User: The site on this EthD domain-containing protein poses a chemical problem: its strands expose greasy side chains, with charged groups nearby, so a binder must cover the former without stranding the latter away from water.

The target sequence is MLELVGFGSDSAATHEVATRLGGMAYANHPTERDERPYSAMIRVATDNVEAVRSVSDVGMYVCFSRVIKAPVTEPTAERSIATFGLVRNPAMTHRQCDDHWRDTHGPLALRMHLAMCDYSQLAVVDTIHGQVLDGIAMCAFSTRSDLSEKFFNDDDAKRAIIKDVNTFSDAAGSPPRVVLQQLI

The starting 70-residue minibinder is MRFYSNPEFSLRIAKKSLEKLEILEELRKFLLDLRKKNKSREKFEELKRKYGKEYPEIFKIFESVIKENE

Here is the predicted structure of the unmutated complex.
Amino acid sequence: MLELVGFGSDSAATHEVATRLGGMAYANHPTERDERPYSAMIRVATDNVEAVRSVSDVGMYVCFSRVIKAPVTEPTAERSIATFGLVRNPAMTHRQCDDHWRDTHGPLALRMHLAMCDYSQLAVVDTIHGQVLDGIAMCAFSTRSDLSEKFFNDDDAKRAIIKDVNTFSDAAGSPPRVVLQQLI
Amino acid sequence: MRFYSNPEFSLRIAKKSLEKLEILEELRKFLLDLRKKNKSREKFEELKRKYGKEYPEIFKIFESVIKENE
Repeated sequence: MLELVGFGSDSAATHEVATRLGGMAYANHPTERDERPYSAMIRVATDNVEAVRSVSDVGMYVCFSRVIKAPVTEPTAERSIATFGLVRNPAMTHRQCDDHWRDTHGPLALRMHLAMCDYSQLAVVDTIHGQVLDGIAMCAFSTRSDLSEKFFNDDDAKRAIIKDVNTFSDAAGSPPRVVLQQLI
Repeated sequence: MRFYSNPEFSLRIAKKSLEKLEILEELRKFLLDLRKKNKSREKFEELKRKYGKEYPEIFKIFESVIKENE
């Protein structure tokens, strides 16, 4: 699904625009205590660039979304979403990075993150403004505690994921993880 | 990804998915060129003539994005 995706500093405005456009809105999880590069996110299938830009002061993207794992149960207010920006390994083209992320990393992530209940890959087609990204990963867990304690199945799973991530991404150049909660 | 039991249907879905990826890659390259001030809309209009009826939502979004760069 093709979406406009925005990152911003105003969660109330983000909520309002997402409601008006029939999209999704997110805010920093209440347990995020450190200063983060953004405090709100919007996802919406719309051509209304101006409306999405109005809440996207940090960055704005055209994304093609892939659902790698669909939620089995309806999300609760406790749902916590680890959100990662992806900058490609500079030795790869965007296409090579995205192909590996989809076809190799996607299936690996399903095996190595068993507690993850919802997994989406937002392939960045265009960086409208902000840090240039190749992708945005959204890794949801039923609770914040599950995210903190069960992100990986075990140490072997952690090593396998980190090894694969290092083949197609620039970890040092990629933005830090932000934990979100879904508003709408 | 779930595969369908009908191989002909699964092949058709796979071909459409590949076509979308190729269109999006061409549009991504076009926007990069546009921002470097290689300013012709000819490639966009060519892609729109070829695919615009089948994928109207793609060209609707990219029309709006291109207008923001003008």

How do they meet?

Expert: Binder helices 1 and 3 cover target L2, V62, F64, V125 and I128, and make polar contacts with target D47, R53, R95 and D126. Every structure and effect on binding here comes from computation, not from experiment. Each mutant is built on, and compared with, the best binder so far, called the reference.

User: What do the binder edits E26M and E68A do together?

Expert: E26 has no stable contact, while E68 rests on target V49 and forms a salt bridge with target R53. The predicted effect is positive, and this mutant becomes the reference. A68 keeps only the contact with target V49, and M26 gains none. The salt bridge appears dispensable, though the contacts don't explain the gain.

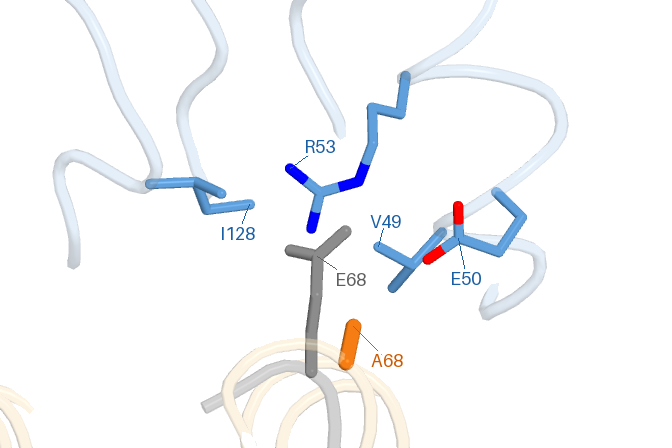
E68A near target V49, E50, R53 and I128, with the old side chain gray, the new one orange and target residues blue. The close-ups each come from a single predicted structure, whose polar contacts are dashed; the text counts only contacts that most of the models share.

User: What about V65L?

Expert: V65 sits against target I128. The mutant ranks far lower. Leucine also reaches target V49 and V62, but binder F62 loses target L2 and V62, and binder A68 loses target V49. The extra bulk probably props its neighbours off the surface.

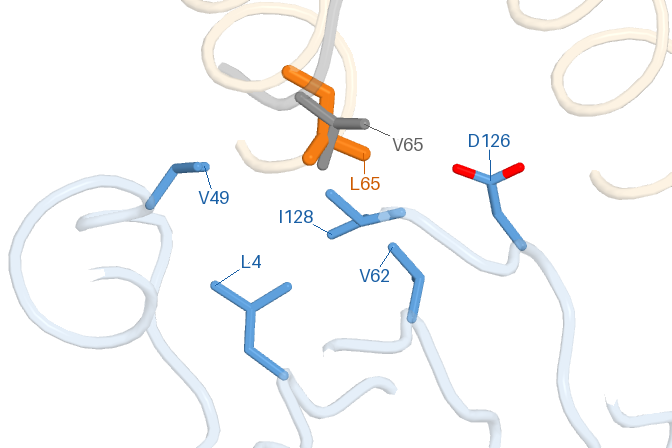
V65L among target L4, V49, V62, D126 and I128.

User: And R28W with K60H?

Expert: R28 lies against target H94 and V125, and K60 pairs with target D47. The predicted effect is strongly negative. No reliable bound arrangement emerges, so new contacts can't be read. A bulky ring, a lost charge pair or both could be responsible.

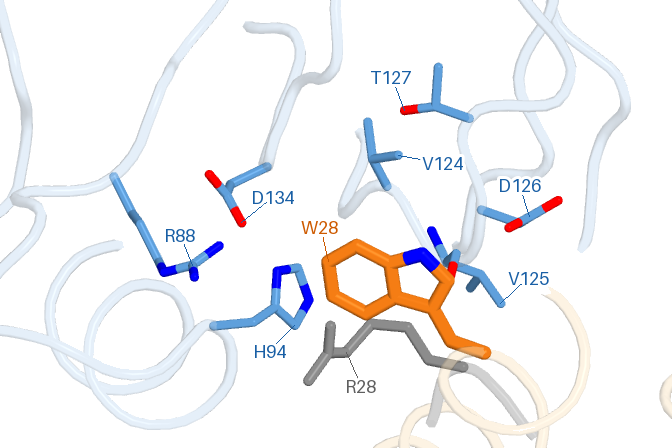
R28W with nearby target residues, including H94, V125 and D126.

User: How do I61F and S64D fare?

Expert: I61 touches target L2 and D47, and S64 hydrogen-bonds to that aspartate's backbone. This pair ranks far lower, with no dependable placement of the binder. Phenylalanine may crowd the site, and the new carboxylate may repel target D47.

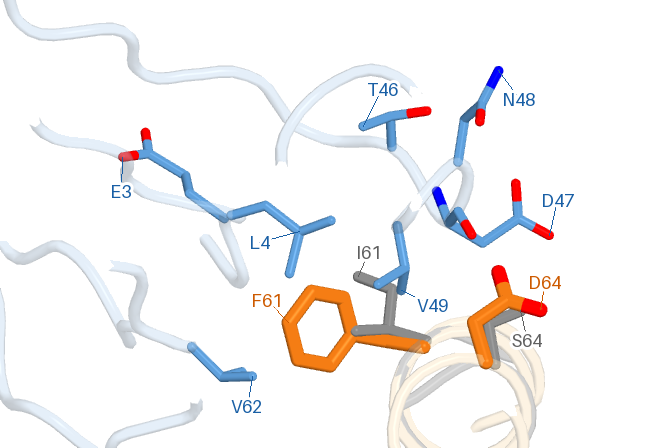
I61F and S64D laid onto the reference pose, near target L4, T46, D47 and V49.

User: Suppose R28A comes with I58L?

Expert: R28 contacts target H94 and V125, and I58 contacts target L2. The predicted effect is large and negative, and the binding geometry becomes uncertain. Both mutants replacing R28 suffer, which suggests its long, flexible chain matters, but each carries a second edit.

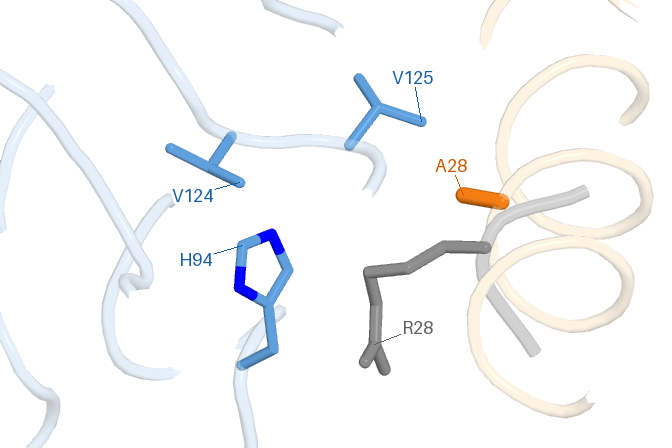
R28A laid onto the reference pose, beside target H94, V124 and V125.

User: What happens with L18Q and R35K?

Expert: L18 grazes target R95, while R35 forms a salt bridge with target D126 and a hydrogen bond to the backbone of target T127. The mutant ranks lower. Q18 still grazes and lysine keeps both links, but binder L24 loses target V125, perhaps because helix 1 shifts.

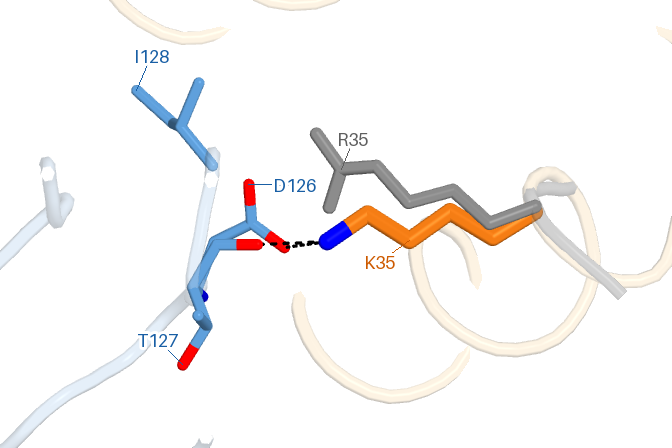
R35K beside target D126, T127 and I128.

User: And L31I alone?

Expert: L31 leans on target D126. The predicted effect is negative. Isoleucine keeps that partner, so contacts offer no explanation; branching next to the backbone may suit this helix less well.

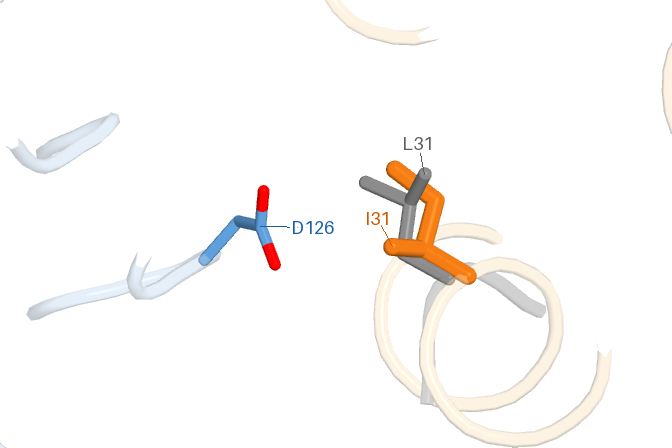
L31I beside target D126.

User: What of R35Y with I58A?

Expert: R35 holds target D126 and T127, and I58 covers target L2. The result ranks far below the reference and has no trustworthy pose. Tyrosine cannot supply the positive charge, and alanine buries less surface; either loss could account for it.

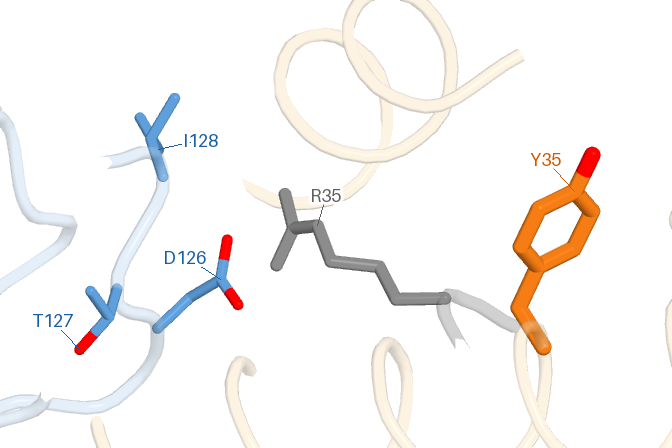
R35Y laid onto the reference pose, near target D126, T127 and I128.

User: How about R35K with E57K?

Expert: R35 engages target D126 and T127, whereas E57 has no lasting partner. This mutant ranks lower. K35 keeps both links, K57 stays free, and binder V65 gains target V62, but binder L24 again loses target V125. That repetition points toward R35K without isolating it: arginine's reach may help seat the helix.

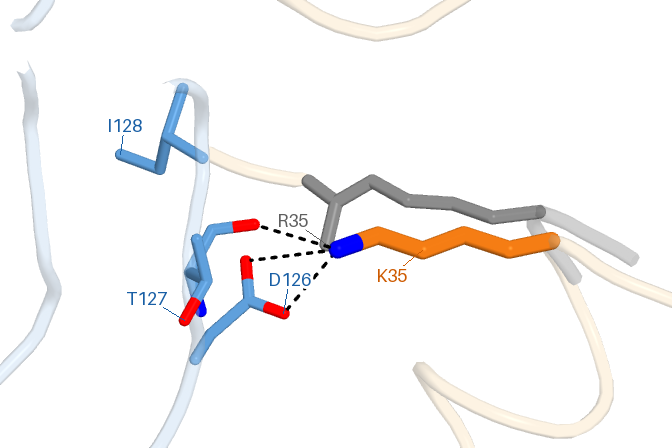
R35K with target D126, T127 and I128.

User: What do E22D and E25D do?

Expert: In the reference, both glutamates only brush target R95, and E25 also brushes target H94. The mutant ranks higher and becomes the reference. D22 forms a salt bridge with target R95, while D25 remains marginal. The shorter acid at 22 may position its charge better, though the edits aren't separated.

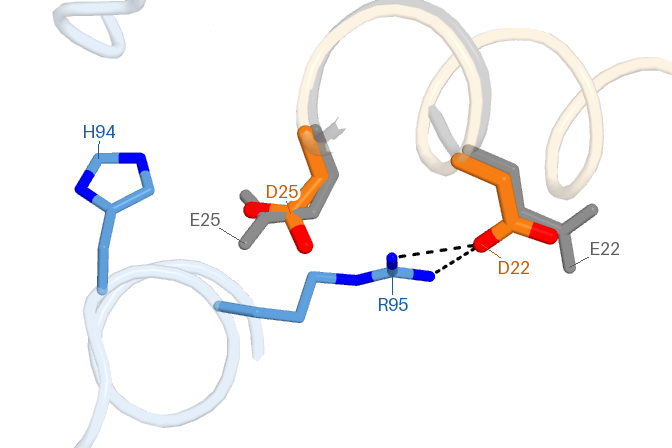
E22D and E25D near target H94 and R95.

User: And L34F?

Expert: L34 makes no consistent contact with the target. The predicted effect is positive, so F34 joins the reference. It makes no such contact either, leaving the gain unexplained at the interface; better packing within the binder is one possibility.

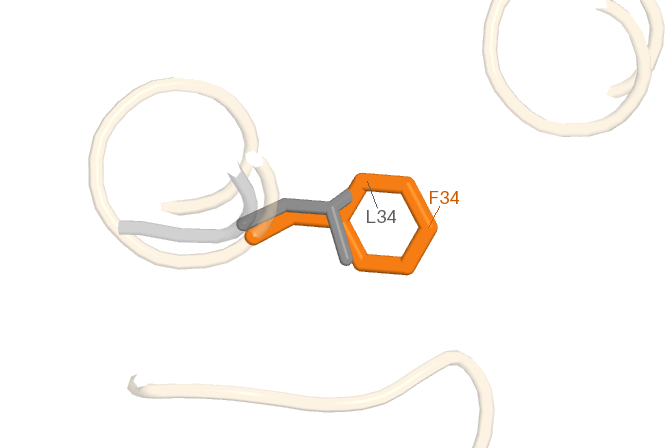
L34F, with no target residue close enough to draw.

User: What does Y4F do?

Expert: Y4 is a loop residue with no regular target partner. The ranking is essentially unchanged, and the reference stays. F4 also has none, so the hydroxyl seems unimportant.

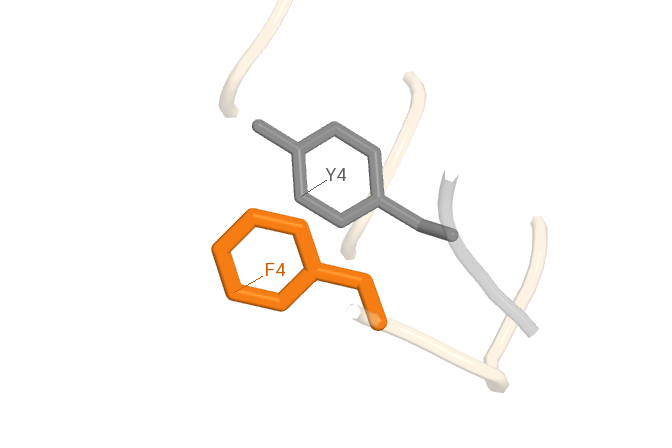
Y4F, with no target residue within drawing range.

User: How about S5N with S64G?

Expert: S5, in a loop, has no firm contact; S64 rests on target D47 and bonds to its backbone. Here the predicted effect is negative. N5 finds no partner, and G64 only skims target D47 and V49. The lost hydrogen bond and glycine's flexibility in a helix are plausible causes.

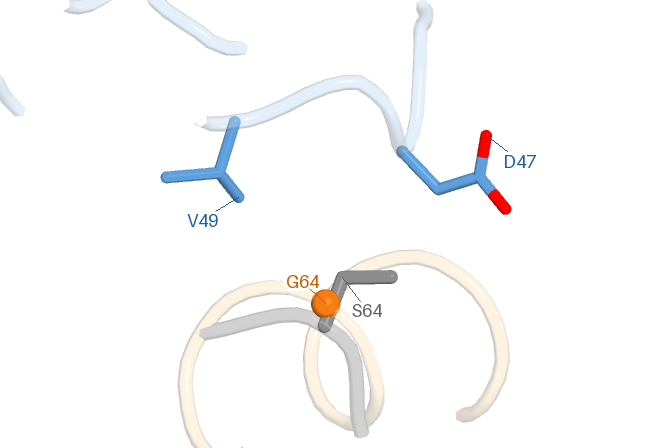
S64G near target D47 and V49.

User: And I61L?

Expert: I61 meets target L2 and D47. The mutant ranks about level and isn't carried forward. Leucine keeps both and adds target L4, so either aliphatic shape seems to fit, and an extra contact need not help.

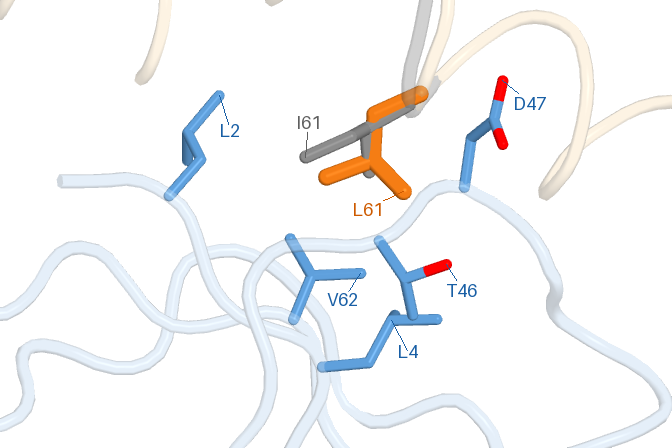
I61L among target L2, L4, T46, D47 and V62.

User: What about S5N by itself?

Expert: S5 doesn't steadily touch the target. The predicted effect is neutral, and the reference keeps serine. N5 is likewise unengaged, which implicates S64G in the earlier pair's decline.

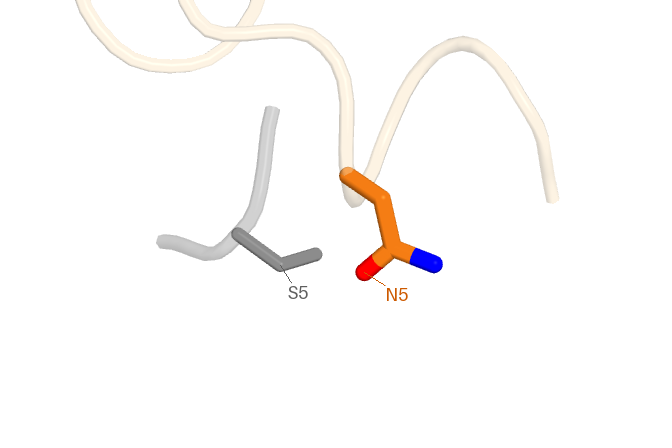
S5N, with the old binder laid onto the new pose and no target residue near enough to draw.

User: And Y4F with S40T?

Expert: Both are loop positions lacking stable target contacts. The ranking hardly moves, and neither edit is kept. The replacements gain no contacts, consistent with these positions tolerating conservative changes.

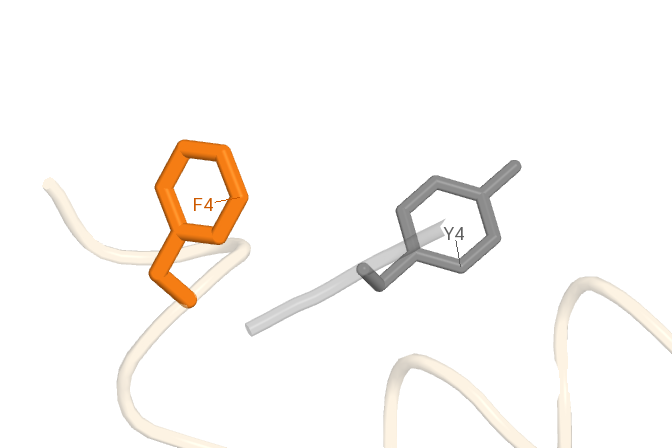
Y4F, with the old binder laid onto the new pose and no target residue in drawing range.

User: What happens with D22N and D25E?

Expert: D22 pairs with target R95, and D25 lightly touches target H94 and R95. This mutant ranks about the same, so the reference stands. N22 hydrogen-bonds to target R95, and E25 stays marginal. A short polar side chain at 22 may therefore suffice, charged or not.

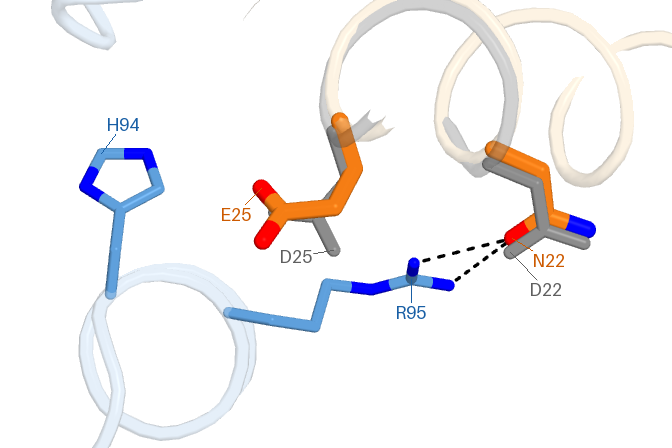
D22N and D25E beside target H94 and R95.

User: Which design is best overall?

Expert: The one carrying E22D, E25D, E26M, L34F and E68A. It ranks far higher than the start, and its interface is predicted with confidence.

Its sequence is MRFYSNPEFSLRIAKKSLEKLDILDMLRKFLLDFRKKNKSREKFEELKRKYGKEYPEIFKIFESVIKANE

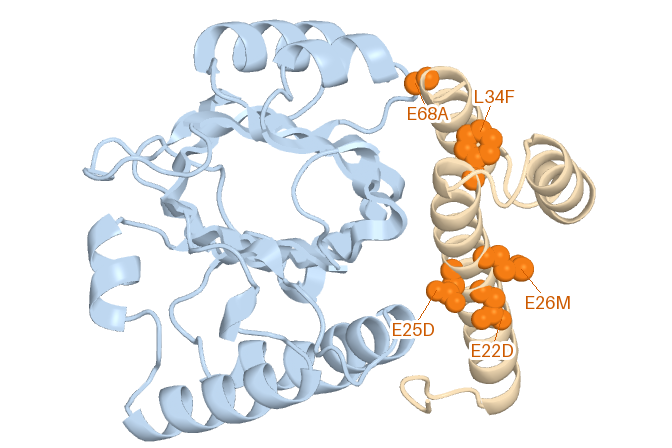
The final complex, with the target pale blue, the binder pale orange and side chains that differ from the start as orange spheres.

User: What does this target want from a binder?

Expert: The predictions favor a closely fitted hydrophobic centre: binder L24, I58, I61, F62 and V65 covering target L2, V62, F64, V125 and I128. Leucine is acceptable at binder position 61, but valine is preferred to it at 65, and leucine to isoleucine at 31.

Around that centre, they favor short polar groups, with binder D22 or N22 facing target R95 and binder S64 bonding to the backbone of target D47. They also support keeping binder R35 at target D126, binder R28 along target H94 and V125, and binder K60 at target D47, although all this evidence comes from paired edits. Off the interface, phenylalanine is favored over leucine at 34.

The changes to avoid are extra bulk at 65 and, less certainly, aromatic rings at 28, 35 or 61, lysine at 35, alanine at 28 or 58, and glycine or aspartate at 64.